# A helical minibinder against the thioesterase FadM

## The starting interface

The starting design is a 74-residue minibinder that lays its first two helices and their connecting loop across the strands of FadM, an acyl-CoA thioesterase from Zhongshania. All structures here are computed rather than measured, as is each verdict on whether a mutation strengthens, weakens or maintains binding.

Target sequence: MQHKQFVADEGQYDDRGLVKNAVISAWFEAAGKIYLDECHTQGDKACLSQAWQQQSLQFDYLHACQPHPSVELELSVIELGKCSCTLGCRFYQADKLLAVGSSVMVLVSKLDGAVGMIPVATREVLKGEMLGFLRIARS

Starting design: MRRRRRERRRRARRLFFYYFMLYQSGKISEEELEALLRRLFRRNGFSEEDFEKLMEAFKKGEDYEEYFDKNMLV

The two are predicted to dock like this:
């Protein structure tokens, strides 16, 4: 599980002065890649020829996002497949839920774009992230 | 067997449990849980009747997980 904070700038507001929904989903994509890259590097230090790619995105916007205070993001690993990792997220601001989303992330070759299997060491790191989430939710 | 249909069902089940885990952890309200589950059901082609029966089981303290598995993943 990982926690991050964001503050939108004026270029990211809509006509009402609210943060655009597209900005929220873009924050999720960027943070998700960084989170998985950290897990991937930790598990396979020599794996510079691969990148995480968002294969699909599902997002539910529940409340409008104000420019302030900072927007909080909570990231979780919610499923792990042979070639994919599914991230869940919730966005909130001053204890108000803004959005809940999920994305299927795949590991691709930078050389030819082919989807590959998650390396064993990386998979062990991701399992640790997933089990931590499940233990919290069950208790 | 249609691979896309299987994957959609797995994702639906995964999100179903994720939303309940968020609720049980106090991170979302019951109203927010209901809104997320209704959207999940609509996206996956489950009927409004199925959604209402699931929510009824949940509110009665019945095994809503078993209900989902028996009726939604068939």
């Amino acid at each position: 599980m990982q926690h991050k904070q964001f503050v939108a700038d004026e270029g990211q507001y809509d006509d009402r002065g609210l943060v655009k929904n597209a900005v929220i989903s873009a924050w999720f994509e960027a943070a998700g890649k960084i989170y998985l890259d950290e897990c991937h590097t930790q598990g396979d230090k020599a794996c510079l020829s691969q990148a995480w790619q968002q294969q699909s995105l599902q997002f539910d916007y529940l409340h409008a996002c104000q420019p302030h205070p900072s927007v909080e993001l909570e990231l979780s690993v919610i499923e792990l497949g042979k070639c994919s990792c599914t991230l869940g997220c919730r966005f909130y601001q001053a204890d108000k839920l803004l959005a809940v989303g999920s994305s299927v992330m795949v590991l691709v070759s930078k050389l030819d774009g082919a989807v590959g299997m998650i390396p064993v060491a990386t998979r062990e790191v991701l399992k640790g992230e997933m089990l931590g989430f499940l233990r919290i939710a069950r208790s | 067997m249609r691979r896309r249909r299987r994957e959609r069902r797995r994702r639906a089940r995964r999100l179903f449990f994720y939303y309940f885990m968020l609720y049980q952890s106090g991170k979302i309200s019951e109203e927010e849980l209901e809104a997320l589950l209704r959207r999940l059901f609509r996206r996956n082609g489950f009927s409004e009747e199925d959604f209402e029966k699931l929510m009824e089981a949940f509110k009665k303290g019945e095994d809503y997980e078993e209900y989902f598995d028996k009726n939604m993943l068939v």

On binder helix 1, Arg14 forms a salt bridge with target Glu79, while Tyr18 lies against target Ile78 and Gly88 and hydrogen bonds to the Cys89 backbone. Binder Tyr19 rests on target Val100, and binder Met21 reaches a target helix at Phe133 and Leu134. In the binder's loop, Lys27 pairs with target Glu74, close to the like charge of target Arg90.

Binder Ile28 and Glu32 both touch target Leu97. Along helix 2, binder Leu36 covers target Asp60, Leu62 and Val100, and binder Arg39 and Arg43 converge on the Asp60 carboxylate.

## Charged residues around the target's strands

Trial 1 makes E32K+R43K, and predicted affinity is far lower than for the starting design. The variant cannot be placed reliably on the target. Binder Arg43 had engaged both target Gln58 and Asp60, and lysine keeps the charge without the branched guanidinium that suits this double role. The charge reversal at binder position 32, beside target Leu97, could also contribute.

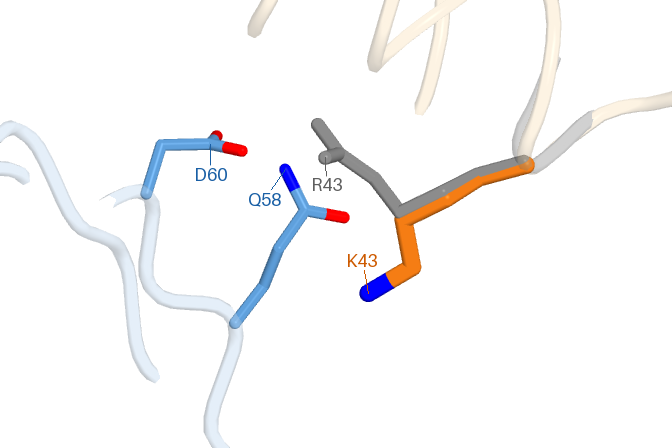
R43K with the variant laid onto the earlier pose, showing the old side chain in gray, the new one in orange and target Gln58 and Asp60 in blue. Only one of the repeated predictions is pictured each time, with dashes for its possible hydrogen bonds; only those that persist from model to model count as bonds in the text.

Trial 2, R14N+R43L, gives a much poorer predicted binder. Binder Asn14 hydrogen bonds to target Glu79 but gives up the salt bridge and the packing on Ile78 and Thr86. Binder Leu43 only grazes target Gln58 and cannot pair with Asp60, and binder Arg39 loses its hydrogen bond to the target Tyr61 backbone. A new contact between binder Leu15 and target Ser102 apparently cannot offset these losses.

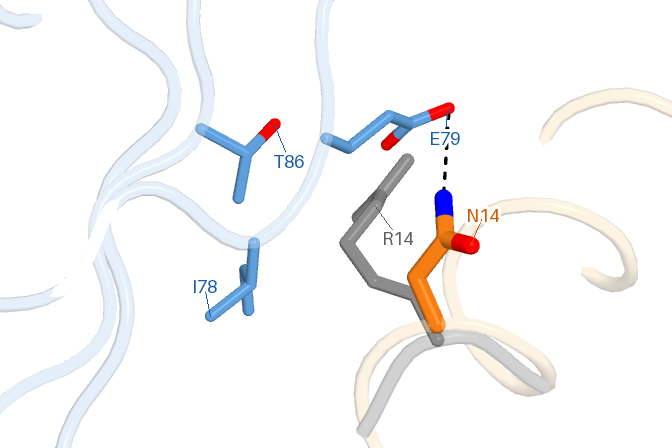
R14N beside target Ile78, Glu79 and Thr86.

With R14L+Y19E+K27R+L36F in trial 3, predicted affinity is far lower. No dependable binding pose emerges, so the cause is open. Binder Glu19 would bring a charge to hydrophobic target Val100, binder Phe36 would add bulk nearby, and binder Leu14 could not form the salt bridge with target Glu79.

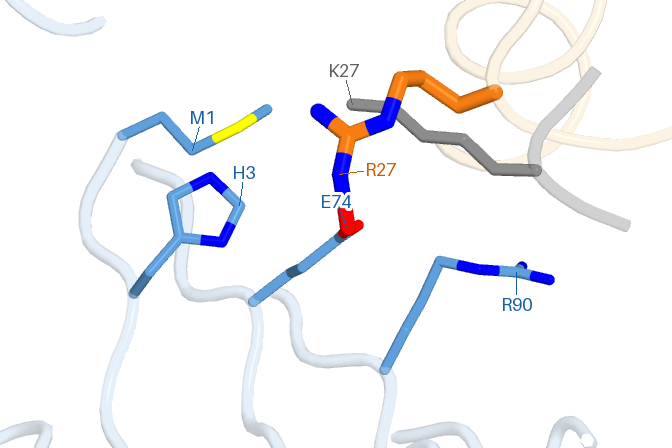
K27R with target Met1, His3, Glu74 and Arg90.

Trial 4 combines R11Q+Y19K+K27S+R43Y and is a much poorer predicted binder. Its position on the target is uncertain. Binder Arg11 had no steady contact to lose, but the other mutations remove salt bridges to target Glu74 and Asp60 and replace the ring on target Val100 with a charged chain.

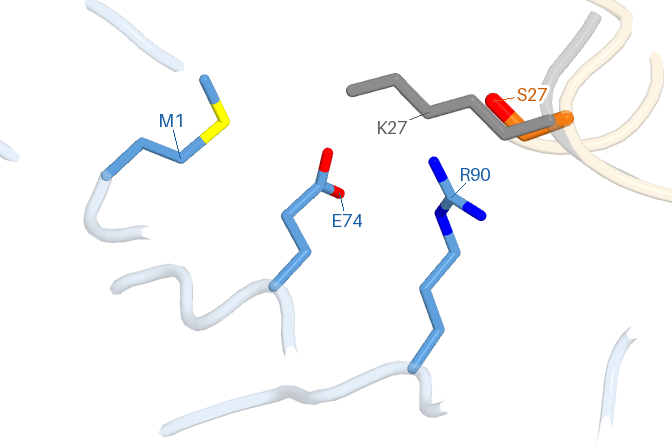
K27S laid onto the earlier pose, near target Met1, Glu74 and Arg90.

In trial 5, E32V+R39N leaves predicted affinity much lower. Binder Val32 still touches target Leu97, while binder Asn39 offers target Asp60 a neutral hydrogen bond in place of a salt bridge and no longer reaches the Tyr61 backbone. The binder shifts, losing its Arg14 salt bridge to target Glu79 and its Leu36 contact with target Leu62. The long arginine at position 39 may help hold both helices in register.

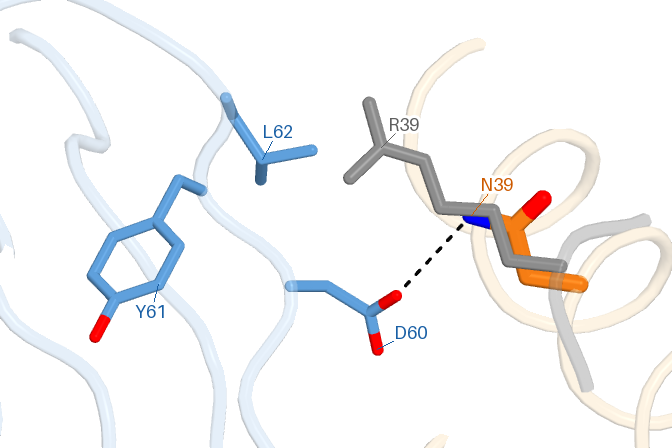
R39N beside target Asp60, Tyr61 and Leu62.

## The face of helix 1

Trial 6 introduces R14I+F17R+Y18F+S25A, and predicted affinity is higher. Binder Ile14 keeps the packing on target Ile78 and Glu79. The Glu79 salt bridge passes to binder Arg17, which also hydrogen bonds to the target Ile78 backbone from a position that had no steady contact.

Without its hydroxyl, binder Phe18 loses the hydrogen bond to target Cys89 but packs against Cys89 and Phe133 as well as Ile78 and Gly88, a largely nonpolar patch that plausibly suits a plain ring. Binder Ala25 brushes target Ile136 and Ala137. The credit cannot be divided among the four mutations, and all carry forward in the best design so far.

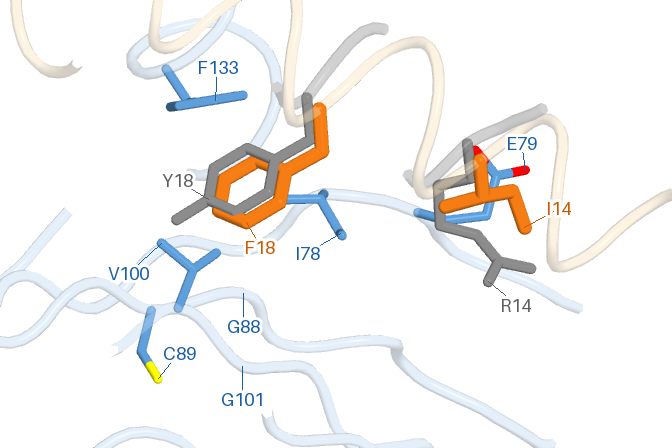
Y18F and R14I among target Ile78, Glu79, Gly88, Cys89, Val100 and Phe133.

Adding L15N+M21T in trial 7 yields a better predicted binder than the trial 6 design. Binder Leu15 had only skimmed the surface, whereas Asn15 hydrogen bonds to target Gln58 and Ser102, a likely better match for these polar neighbors. Binder Thr21 keeps target Phe133 and exchanges Leu134 and Ala137 for Ile136.

Elsewhere, binder Arg11 and Tyr19 gain hydrogen bonds to target Ser56 and Gln58 respectively, and binder Phe18 reaches target Val100. Either mutation may help the helix settle. Both are kept, and this becomes the best design so far.

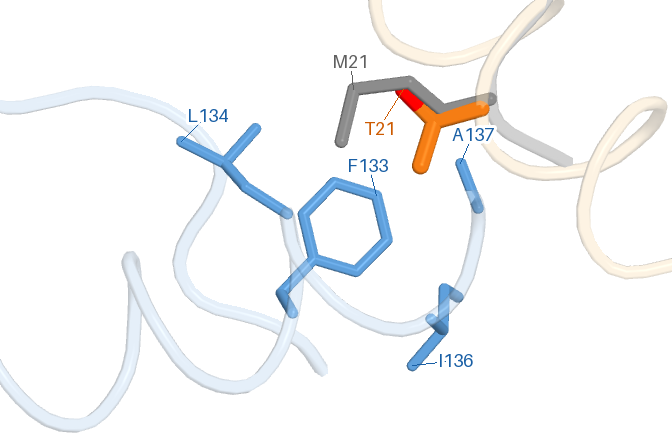
M21T against target Phe133, Leu134, Ile136 and Ala137.

## The binder's loop and its flanking helices

Trial 8 makes R17N+L36Y+R39L+R43Q, and predicted affinity is far lower than for the best design so far. The complex has no well-defined arrangement. The mutations remove the binder arginines that pair with target Glu79 and Asp60, a plausible cause, although the larger binder Tyr36 might also crowd target Leu62 and Val100.

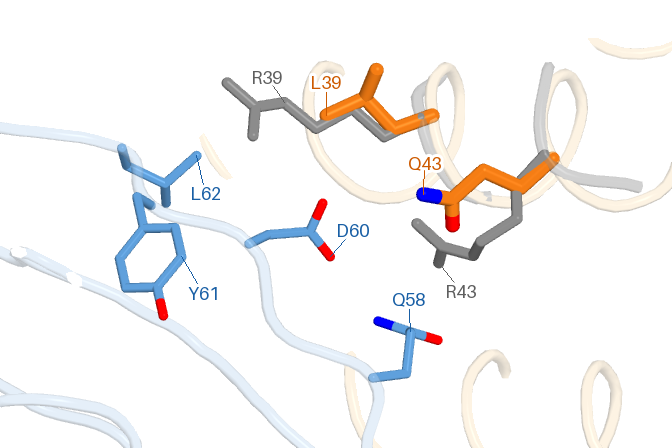
R43Q and R39L laid onto the earlier pose, with target Gln58, Asp60, Tyr61 and Leu62.

The trial 9 variant, R11F+T21N+Q24D+K27L, is a much poorer predicted binder. It sits differently on the target: binder Asn21 lies loosely by target Ile78 and Glu79, away from Phe133, and binder Asp24 makes a backbone hydrogen bond with target Arg135. Binder Phe11 loses the link to target Ser56. Binder Leu27 keeps a backbone hydrogen bond with target Arg90 but cannot form the Glu74 salt bridge, which may have helped set the earlier orientation.

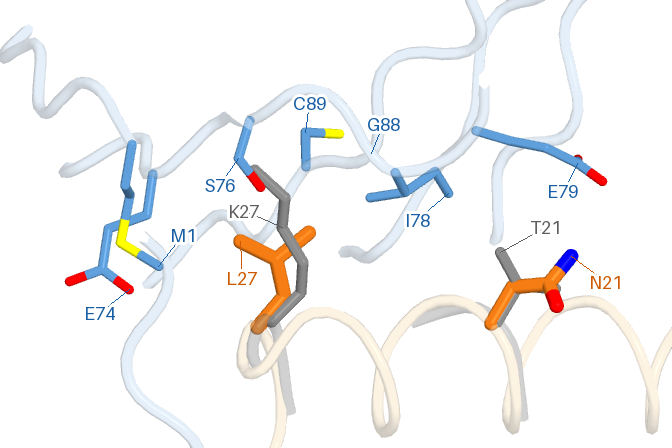
K27L and T21N with the old binder laid onto the new pose, near target Glu74, Ile78, Glu79 and Gly88.

For N15H+K27Q+I28N+R43K, trial 10, predicted affinity is much lower. With no trustworthy pose, only the former contacts offer clues. The mutations alter the binder's hydrogen-bonding partner for target Gln58 and Ser102, remove the charge facing Glu74, put an amide against hydrophobic Leu97 and take a guanidinium away from Asp60.

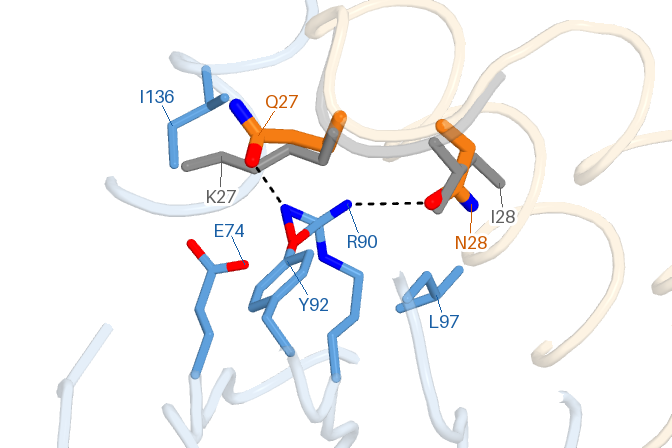
K27Q and I28N near target Glu74, Arg90, Tyr92 and Leu97.

Trial 11 brings L22F+K27I+E32Q+L36K, a far poorer predicted binder. Its placement is unresolved. Binder Lys36 would put a charge against target Leu62 and Val100, binder Ile27 cannot pair with target Glu74, and binder Phe22 adds bulk where leucine lightly touched target Val100 and Phe133. Any of these could matter.

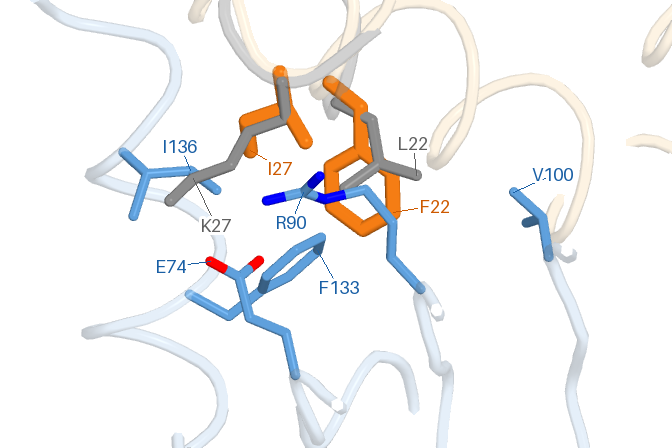
K27I and L22F laid onto the earlier pose, with target Glu74, Arg90, Val100 and Phe133.

## The rim and center of the interface

After R10L+V74N in trial 12, predicted affinity is about the same. Binder Arg10 had only a glancing contact with target Glu79, and neither new residue touches the target steadily. The hydrogen bond from binder Arg11 to target Ser56 also disappears, suggesting that it contributes little. Neither mutation is kept.

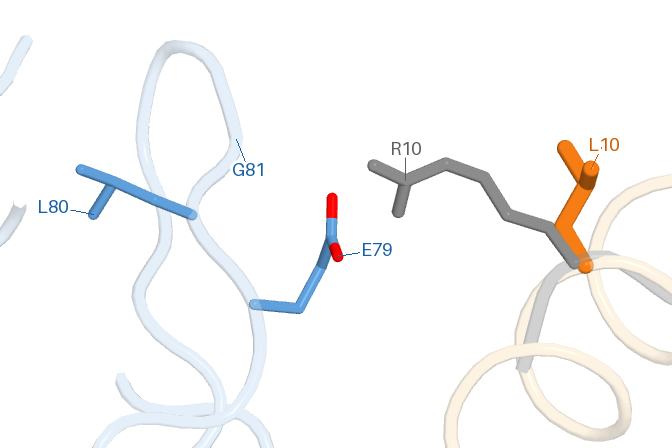
R10L near target Glu79, Leu80 and Gly81.

Trial 13, R11Y+Q24D, is a comparable predicted binder to the best design so far. Binder Tyr11 trades the bond to target Ser56 for packing on Gln58, Ser102 and Val104, with hydrogen bonds to the Ser102 side chain and backbone. Binder Asp24 rests on target Ala137 as glutamine did, while binder Asn15 loses its bond to target Gln58. Gains and losses may cancel, and the pair is not carried forward.

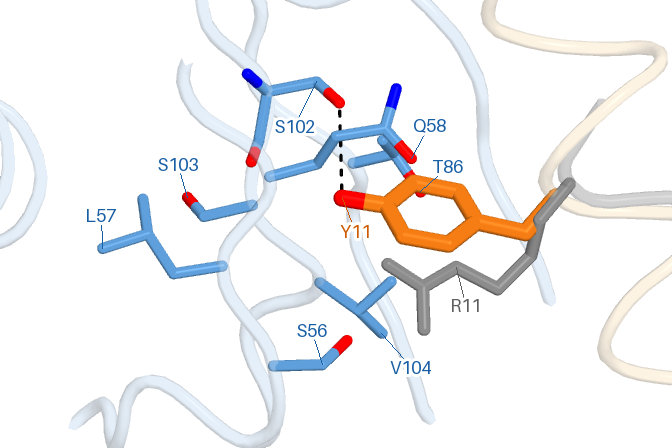
R11Y beside target Ser56, Gln58, Ser102 and Val104.

Trial 14 applies I14K+F18Y+K27H+E32D, and predicted affinity is much lower. No convincing pose is found. Binder Lys14 would set a charge by target Ile78, and binder His27, shorter and mostly neutral, would probably pair less well with target Glu74. Binder Tyr18 returns a hydroxyl to the nonpolar patch, though the starting design accommodates it, so it cannot simply be blamed.

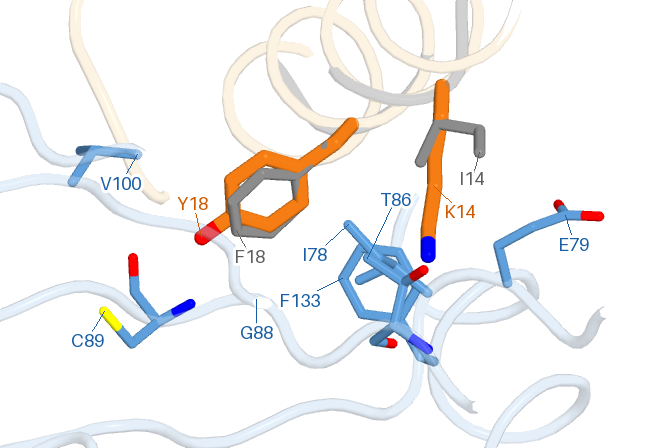
F18Y and I14K laid onto the earlier pose, among target Ile78, Glu79, Gly88, Cys89, Val100 and Phe133.

In trial 15, R11Y+K70R leaves predicted affinity essentially unchanged. Binder Tyr11 again contacts target Gln58, Ser102 and Val104, while binder position 70, on helix 4, has no steady contact before or after. The contacts do not explain why the extra packing brings no gain, and the best design so far stands.

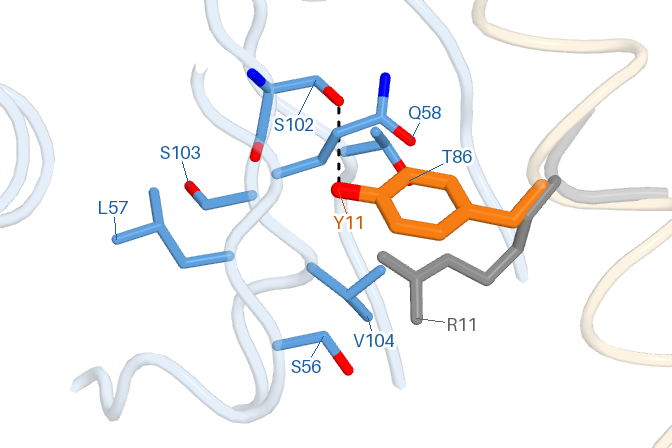
R11Y with target Ser56, Gln58, Thr86, Ser102 and Val104.

L36I+R39Y, in trial 16, makes a far poorer predicted binder. The variant has no reliable docked position. Tyrosine cannot reproduce the salt bridge from binder Arg39 to target Asp60, which fits the other replacements at this position. However, the beta-branched binder Ile36 may also fit target Leu62 and Val100 less well than leucine.

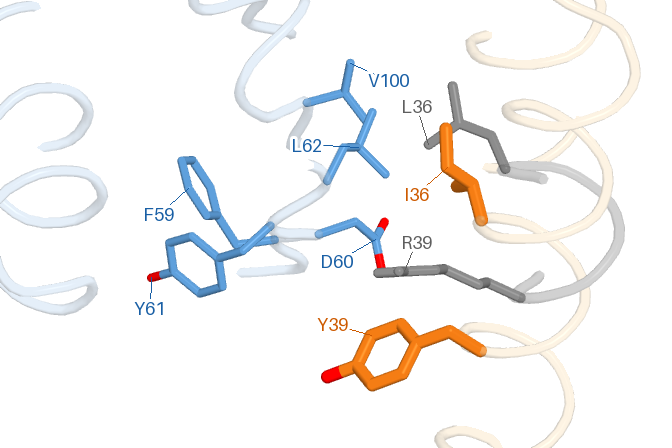
L36I and R39Y near target Asp60, Tyr61, Leu62 and Val100.

Trial 17 pairs R11Y+Y67W, with about the same predicted affinity. Binder Tyr11 repeats its packing and hydrogen bonds around target Ser102, and binder Trp67, like the tyrosine it replaces, makes no lasting contact. Arginine and tyrosine appear to serve about equally at position 11, and neither mutation is adopted.

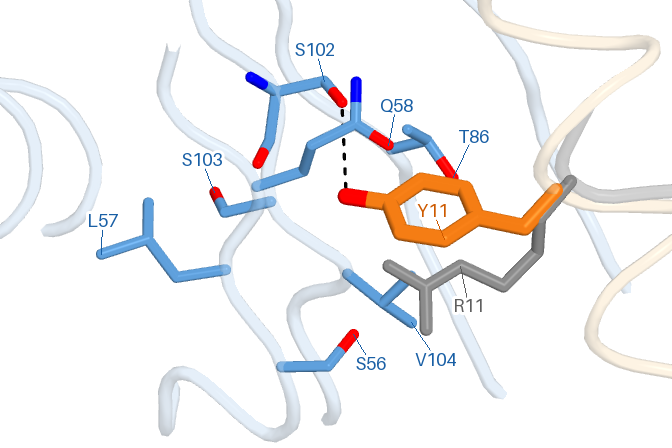
R11Y against target Ser56, Gln58, Ser102, Ser103 and Val104.

With F18L+A25E in trial 18, predicted affinity is far lower. The binding pose is uncertain. Leucine probably cannot span the target patch from Ile78 to Phe133 as binder Phe18 does, and binder Glu25 would bring a carboxylate to hydrophobic target Ile136. The two effects cannot be separated.

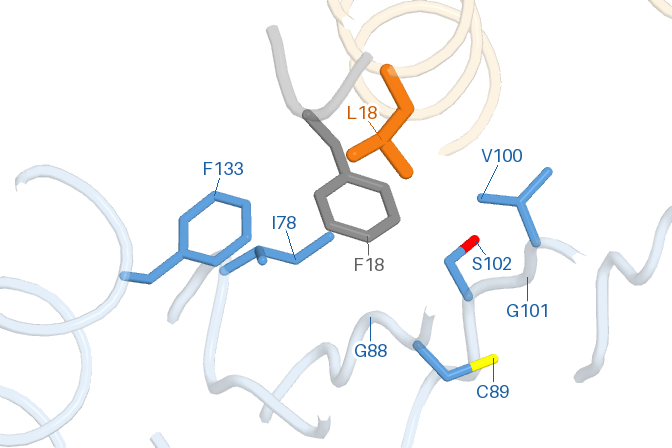
F18L among target Ile78, Gly88, Cys89, Val100 and Phe133.

## The whole interface

The best design overall comes from trial 7 and carries R14I+L15N+F17R+Y18F+M21T+S25A. It is a far better predicted binder than the starting design, and its interface is modelled with confidence.

Final design: MRRRRRERRRRARINFRFYFTLYQAGKISEEELEALLRRLFRRNGFSEEDFEKLMEAFKKGEDYEEYFDKNMLV

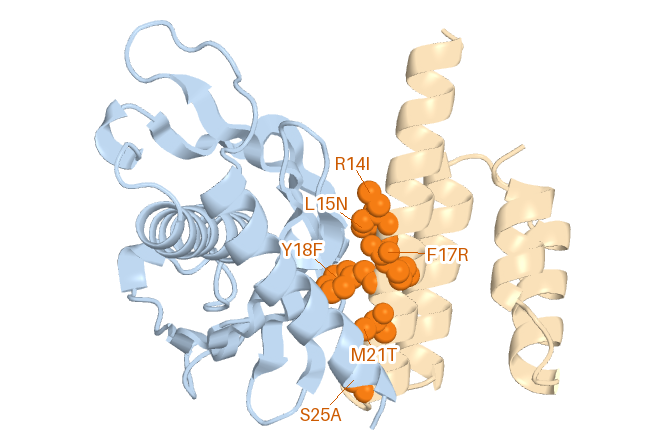
The final complex, with the target in pale blue, the binder in pale orange and side chains that differ from the start as orange spheres.

Because every trial changes several residues, the preferences at single positions are inferences. On binder helix 1, the predictions favor a phenylalanine at 18 on the patch formed by target Ile78, Gly88, Cys89, Val100 and Phe133. Around it they favor a nonpolar side chain at 14 against target Ile78, and compact ones at 21 and 25 against the target helix. Polar groups suit positions with specific partners: asparagine at 15 for target Gln58 and Ser102, arginine at 17 for target Glu79, and tyrosine at 19 to bond with target Gln58 while covering Val100.

Beyond helix 1, the predictions favor keeping binder Lys27 opposite target Glu74, binder Ile28 on target Leu97, binder Leu36 on target Leu62 and Val100, and binder Arg39 and Arg43 around target Asp60. Binder positions 10, 11, 24, 67, 70 and 74 accept some changes with no predicted gain. The changes to avoid, on this computed evidence, are replacing the lysine and arginines that pair with target Glu74 and Asp60, removing the ring at binder position 18, and placing charges at binder positions 19, 25 or 36, where they would face hydrophobic target side chains.